Target, a VOC family protein from Streptomyces: MSDIEATATRFTSLGAQIVVAPTRVGALGHAAVALDPVGAPLSLWQPGTHTGMRLAHEPGTFAGISLLTDHPEHAAAFYRPALHWSSNPEHTEFRLPDDSTAVTGPPPGEPTAQRSLWLISFASNSPEADARRARQLGATEVRQDADGDMVLRDPTGALFGLSRHRAPSRY

Starting design, a 67-residue minibinder: MLVFRLVEDDKVYVVFLQDGRRYQALLNLRTGVLFISSSESITDPEELKRVWERIKELIEEALRESS

Predicted complex (target, then binder):
Amino acid sequence: MSDIEATATRFTSLGAQIVVAPTRVGALGHAAVALDPVGAPLSLWQPGTHTGMRLAHEPGTFAGISLLTDHPEHAAAFYRPALHWSSNPEHTEFRLPDDSTAVTGPPPGEPTAQRSLWLISFASNSPEADARRARQLGATEVRQDADGDMVLRDPTGALFGLSRHRAPSRY
Amino acid sequence: MLVFRLVEDDKVYVVFLQDGRRYQALLNLRTGVLFISSSESITDPEELKRVWERIKELIEEALRESS
């Protein structure tokens, strides 16, 4: 069994819903699409023979990825065996196999049905100043956490995050 | 409507509009995980399939151009 097929089988056994079973994606390899048990969408990607591609280093603006969920403990119970993530005891952050970090937080809106989203965050020296600029361009503020990190919606409703500056080589 | 950007090593970011809604995706090439971000929870598997087909096309295009 290929690595992606083994992972998709593990996903199913751990309560994820496979929406697209592992399938060939052109010359790039194989991919699958799933909803995790807390309802967050993701895709698995197994590269083919394109391992020689070199990506130019661009000025980095990403601060990280967050899982917005009411059930971070359930997500940890899934991602630990499914993708070999680790989590702190409070389930407020995950360590991924590439040493990157994903954090958890509440989803926006009413705490009703189980709703979970991924949030992509960008680094900012001043989230408050950048949020003011974004609001002038039509964004709305959804929330600000105690660390000054912010969640906004752009004019089309897409969520994005602004994370307070930290050491650029750490997450 | 479509923005292709390579940010930090081995990550691909794509963004697009579909049906008046903005979708984003961040592919981590080292882990092989693609995170899909939307304005609301995707509760319809058929919507997720359509969104993913578009993301797949954009990622293939971005990777082809960087070679």

The site centred on a target strand running from Pro41 to Trp45, which paired with the binder's fourth strand. On one side, the binder's sheet covered the target's Phe62, Ile65, Trp85, Trp118 and Ile120. On the other, its helix lay across the target's Val19, Val25, Leu28 and Val33. None of these binders was made or assayed, and all structures and binding effects are predictions.

G32S+S39Q was expected to reduce affinity relative to the starting design. Both new side chains hydrogen-bonded to target backbone, at Trp45 and Thr156 respectively, but binder Ile36 lost its packing on target Leu42. The contacts did not clearly explain the decline.

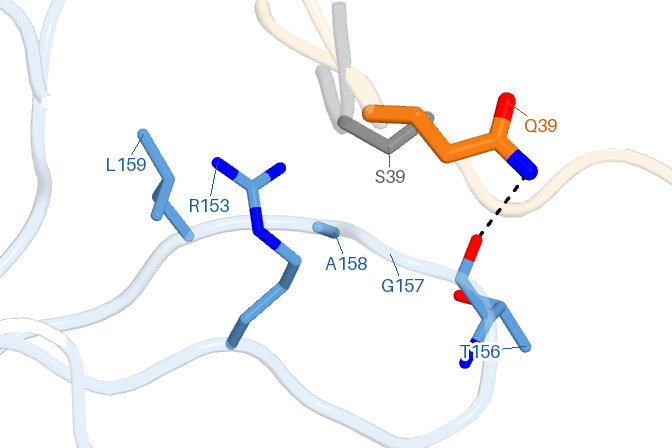
S39Q near target Arg153, Thr156 and Gly157, with the old side chain gray, the new one orange and target residues blue. These views use one predicted model apiece and draw its polar contacts as dashes; a bond that most other predictions lack is treated as absent in the text.

S39A was predicted to be tolerated, with no gain, and was not kept. This loop residue still lay against target Gly157 but lost its backbone hydrogen bond to target Arg153, which therefore seemed dispensable.

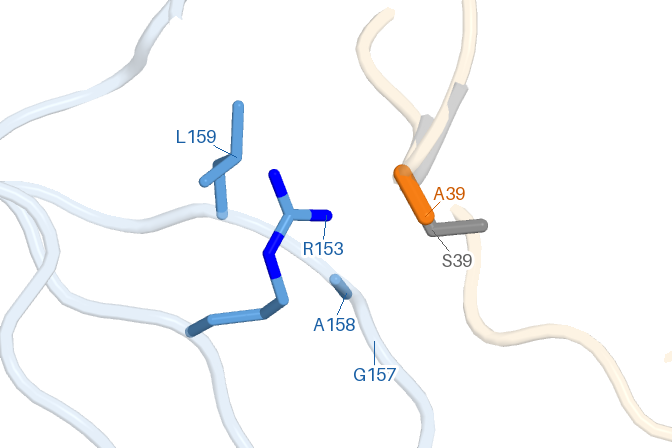
S39A beside target Arg153 and Gly157.

With L27S+F35S+I59K, predicted affinity decreased sharply, and no reliable binding mode emerged. Binder Leu27 and Ile59 had packed on target Trp45, and binder Phe35 on target Ile65, Trp85 and Trp118. Polar replacements probably left these hydrophobic surfaces poorly covered.

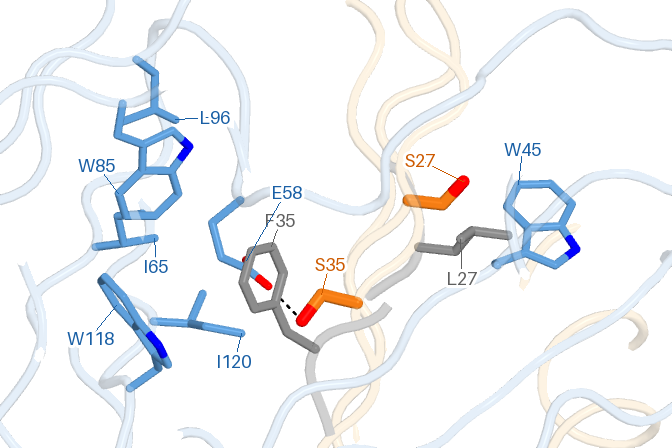
F35S and L27S with target Trp45, Ile65, Trp85 and Trp118.

S38F+L48I came out behind in the prediction, with an uncertain placement. The binder's loop residue Ser38 had only grazed target Leu117 and Leu159, while its helix residue Leu48 had sat among target Val19, Val33, Leu35 and Pro41. Either added bulk or altered branching could have been responsible.

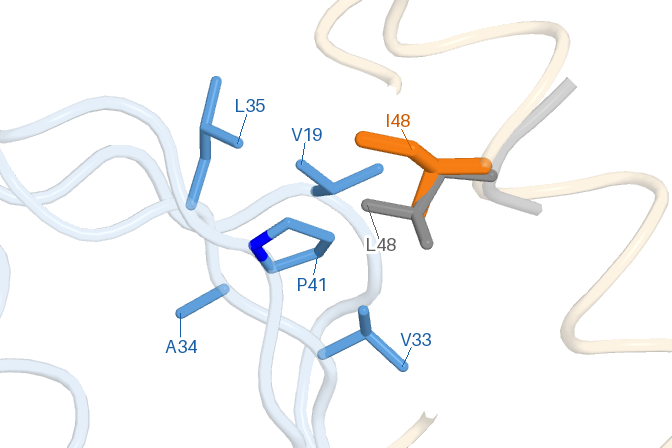
L48I among target Val19, Val33, Leu35 and Pro41.

The modelled interface deteriorated with R22M+L63I. Binder Ile63 kept the leucine's contacts with target Leu28 and Met53. Methionine in the third strand packed on target Thr156 and Ala158 but gave up the arginine's salt bridge to target Asp154, a plausible cause that was not isolated.

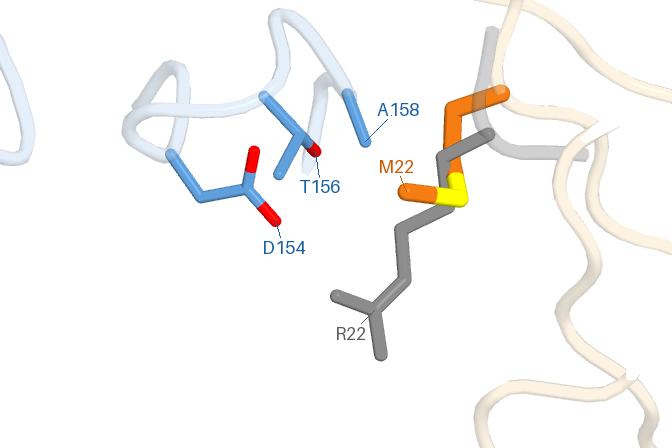
R22M near target Asp154, Thr156 and Ala158.

T31V was expected to enhance affinity and became the working design. In the loop before the fourth strand, threonine had packed only on target Asp98, whereas valine also reached target Leu96 and Pro97. Swapping a hydroxyl for a methyl probably suited these nonpolar neighbours.

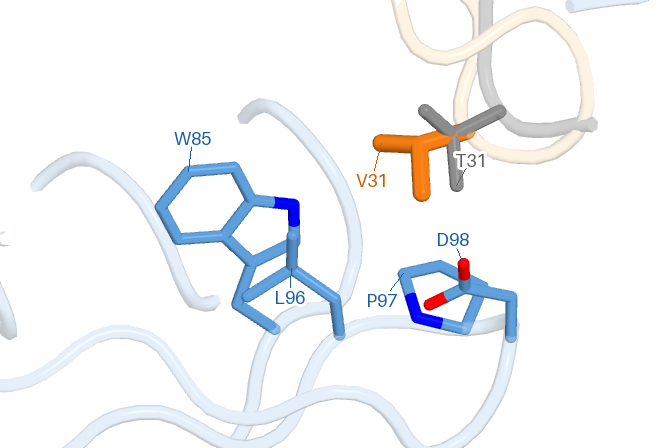
T31V against target Leu96, Pro97 and Asp98.

L27Q+F35W+W52Y was predicted to be severely damaging and could not be placed reliably. It put an amide against target Trp45, enlarged the ring at binder position 35, and shrank the helix tryptophan that had covered target Ala31, Val33, Ser43 and Trp45. Keeping two of these positions aromatic was not enough.

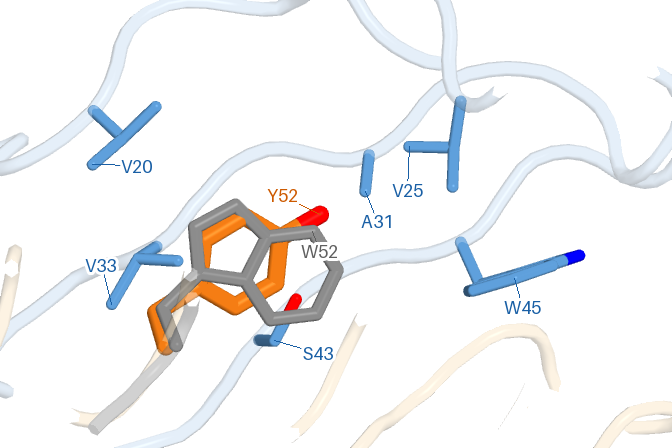
W52Y with target Ala31, Val33, Ser43 and Trp45.

E40D+L48H+S67K fell far behind the working design in the prediction and yielded no dependable complex. Binder Glu40 had hardly touched the target, and binder Ser67 had no stable partner. Suspicion therefore fell on the polar histidine, which replaced a leucine in a hydrophobic patch.

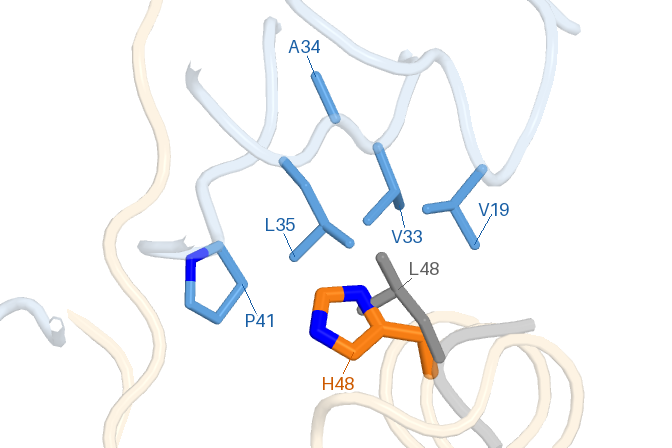
L48H among target Val19, Val33, Leu35 and Pro41.

Predicted affinity also decreased steeply for R5Y+V31G+I42V, whose position on the target was unresolved. Glycine removed the side chain that had reached target Leu96 and Pro97. However, binder Arg5 had packed on target His57 and Glu58, and binder Ile42 on target Pro41, so the cause remained open.

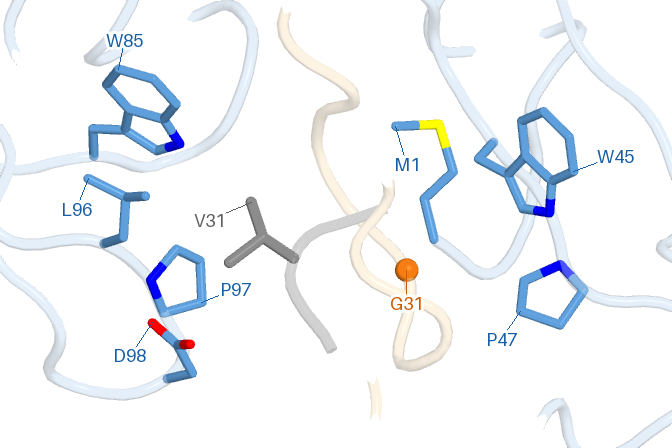
V31G, overlaid on the earlier design's pose, near target Leu96, Pro97 and Asp98.

L26Y left predicted affinity essentially unchanged and was set aside. Tyrosine in the third strand kept the contacts with target Phe62 and Ile120 and added target Ile65, while binder Ser37 lost its contact with Ile120. There seemed to be room for a ring, but no net benefit.

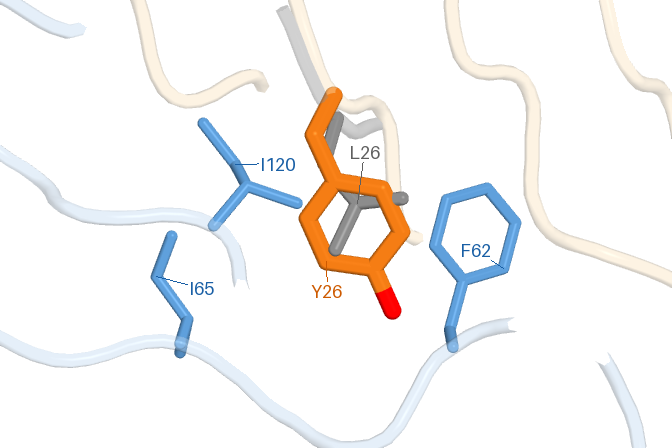
L26Y with target Phe62, Ile65 and Ile120.

The modelled interface improved with L34V+S41P, which became the working design. Binder Val34 kept the backbone pairing and packing with target Ser43. Binder Pro41 stayed against target Arg115 but lost the serine's hydrogen bond to the backbone of target Ser116. The contacts did not explain the gain, although valine favours strands and proline can stiffen a loop.

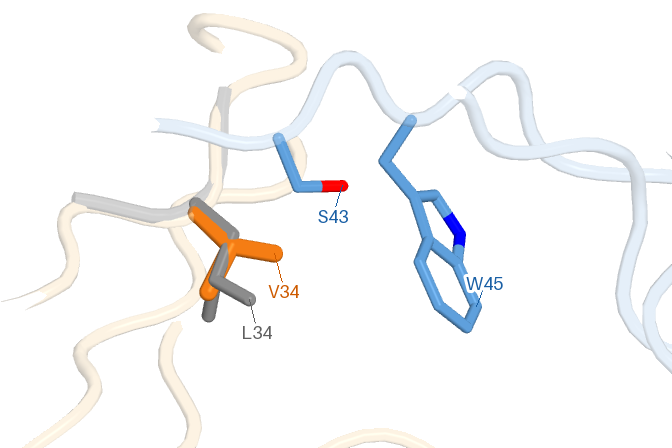
L34V beside target Ser43 and Trp45.

V7I+E8G+S39A was predicted to be advantageous and was carried forward as the working design. In the first strand, binder residue 7 shifted from target Leu55 to Phe62. Binder Gly8 gave up the glutamate's packing on Phe62 and formed a backbone hydrogen bond with target His57, perhaps helped by glycine's flexibility. Binder Ala39 stayed on target Gly157. Since S39A alone had been neutral, the other pair was the likelier source of the gain.

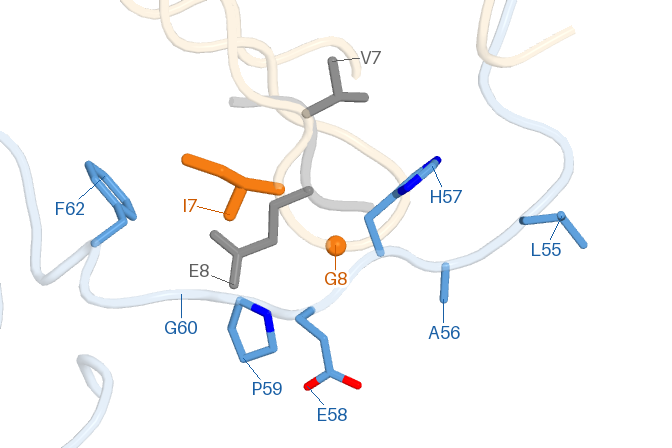
E8G and V7I near target Leu55, His57 and Phe62.

Q24W+L26V+L27I was expected to reduce affinity greatly, and no credible binding mode was found. Binder Gln24 had hydrogen-bonded to the backbone of target Leu159, binder Leu26 had packed on target Phe62 and Ile65, and binder Leu27 on target Trp45. Losing the amide and reshaping both leucines may have spoiled the third strand's fit.

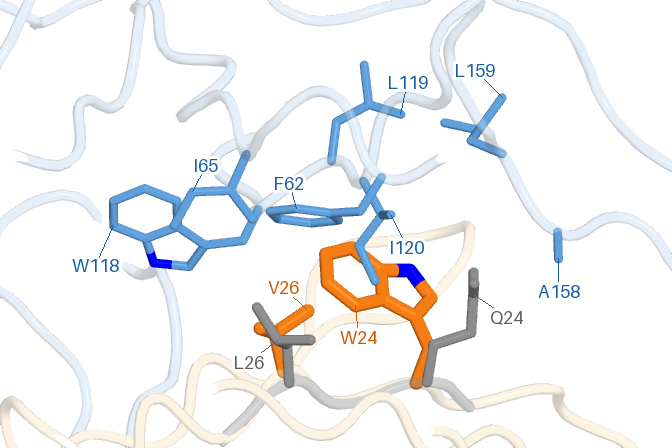
Q24W and L26V with target Phe62, Ile65 and Leu159.

Predicted affinity decreased with A39K+K49Y. Binder Lys39 regained the backbone hydrogen bond to target Arg153, though it brought a positive charge near that arginine. On the helix, tyrosine packed on target Val20 in place of the lysine's partner, Val19. Either change could have been the cost.

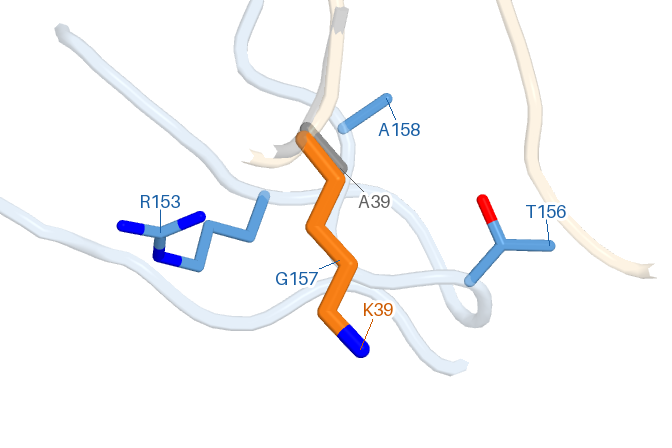
A39K near target Arg153 and Gly157.

K49R came out level in the prediction and was not adopted. Arginine kept the packing on target Val19 and added a hydrogen bond to its backbone, which may have been worth little in competition with water.

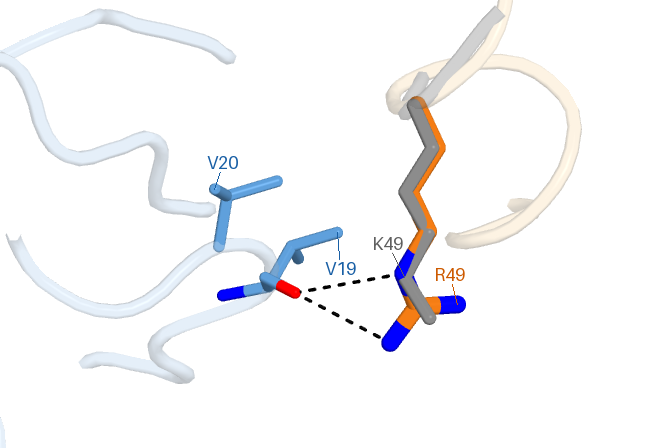
K49R beside target Val19 and Val20.

The modelled interface deteriorated badly with F35I+W52T, leaving no trustworthy pose. Binder Phe35 and Trp52 had filled hydrophobic surfaces on opposite sides of the paired strands. The smaller, branched replacements probably could not reach across them, though their separate effects were unknown.

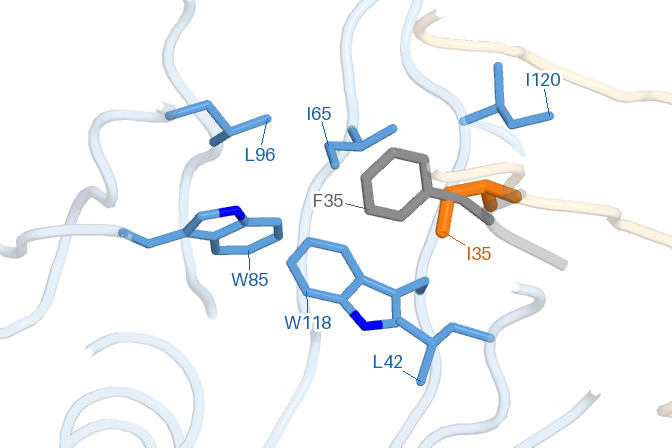
F35I with target Ile65, Trp85 and Trp118.

L27I+A39F+E60F was predicted to be highly damaging, and its placement was unreliable. It changed the branching against target Trp45, set a large ring where alanine had met target Gly157, and replaced the helix glutamate lying on target Val25 and Leu28. Crowding was possible, but no single mutation could be blamed.

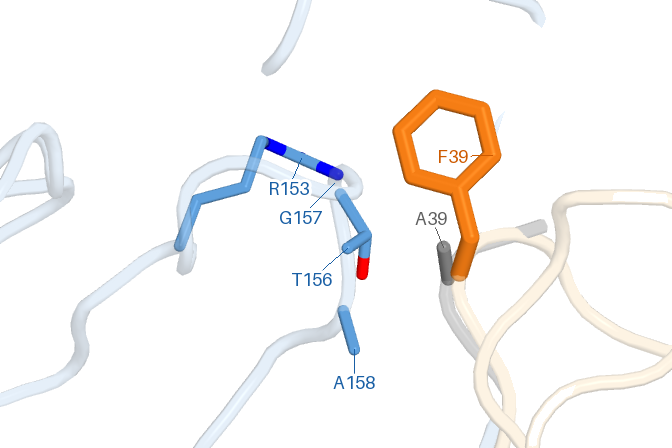
A39F near target Arg153, Thr156 and Gly157.

L17V+A39G+L48I was predicted to be tolerated, and the working design stayed as it was. Binder Val17 lost a marginal contact with target Thr156, and binder Gly39 traded packing on target Gly157 for a backbone hydrogen bond to target Arg153. Binder Ile48 retained only target Val19, while binder Glu40 gained a salt bridge to Arg153 that may have compensated. This hinted that S38F had been the greater problem in the earlier L48I mutant.

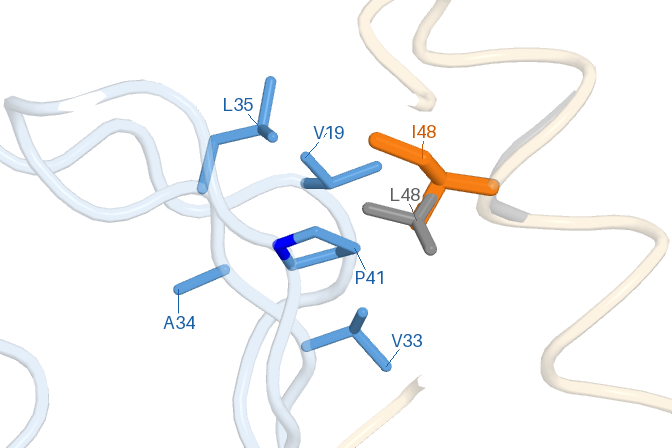
L48I with target Val19, Val33, Leu35 and Pro41.

V33T was expected to reduce affinity and was dropped. Threonine in the fourth strand still packed on target Leu42, but binder Leu6 and Ser66 lost contact with target Met53, and binder Leu63 with target Trp45. A hydroxyl probably suited this nonpolar spot less well than a methyl.

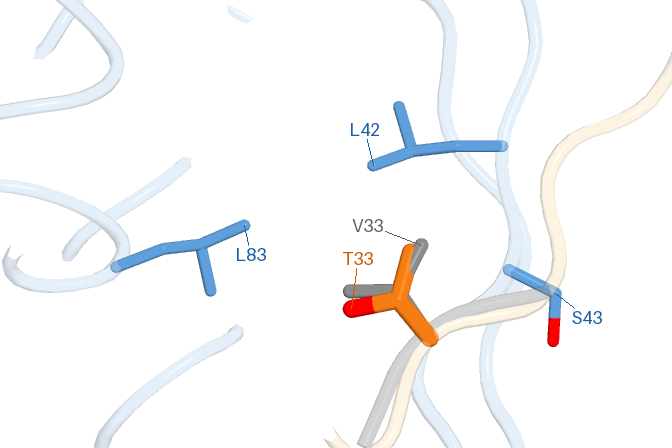
V33T near target Leu42, Ser43 and Leu83.

The best design carried V7I+E8G+T31V+L34V+S39A+S41P and came out far ahead of the starting design in the prediction, with a confidently modelled interface.

Final design: MLVFRLIGDDKVYVVFLQDGRRYQALLNLRVGVVFISSAEPITDPEELKRVWERIKELIEEALRESS

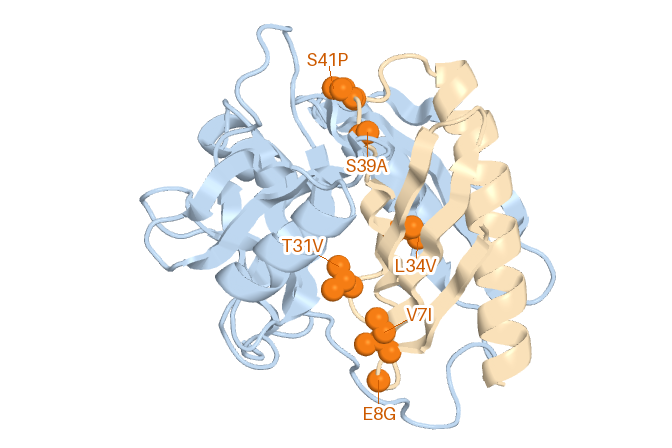
The final complex, with the target pale blue, the binder pale orange and the mutated side chains as orange spheres.

The predictions favoured a binder that paired residues 32, 34 and 36 with the backbone of target Trp45, Ser43 and Pro41, and supplied hydrophobic side chains on both sides. The clearest preferences were for valine over threonine at binder position 31, against target Leu96 and Pro97, and at position 33, against target Leu42. Binder Phe35 and Trp52 appeared to be the aromatic anchors, supported by Leu27 and Ile59 on target Trp45 and an aliphatic residue at 48, although these were only changed in combination.

At the edges, the predictions favoured keeping binder Arg22 for target Asp154 and binder Gln24 for the target backbone, again on evidence from combined mutations. They also favoured binder Ile7 with Gly8, Val34 with Pro41, and a small residue at 39. Leucine or tyrosine served at 26, and lysine or arginine at 49. The changes to avoid were polar groups in the hydrophobic patches, resized aromatic anchors and, less certainly, bulky side chains at 38 and 39. An extra hydrogen bond did not by itself raise predicted affinity.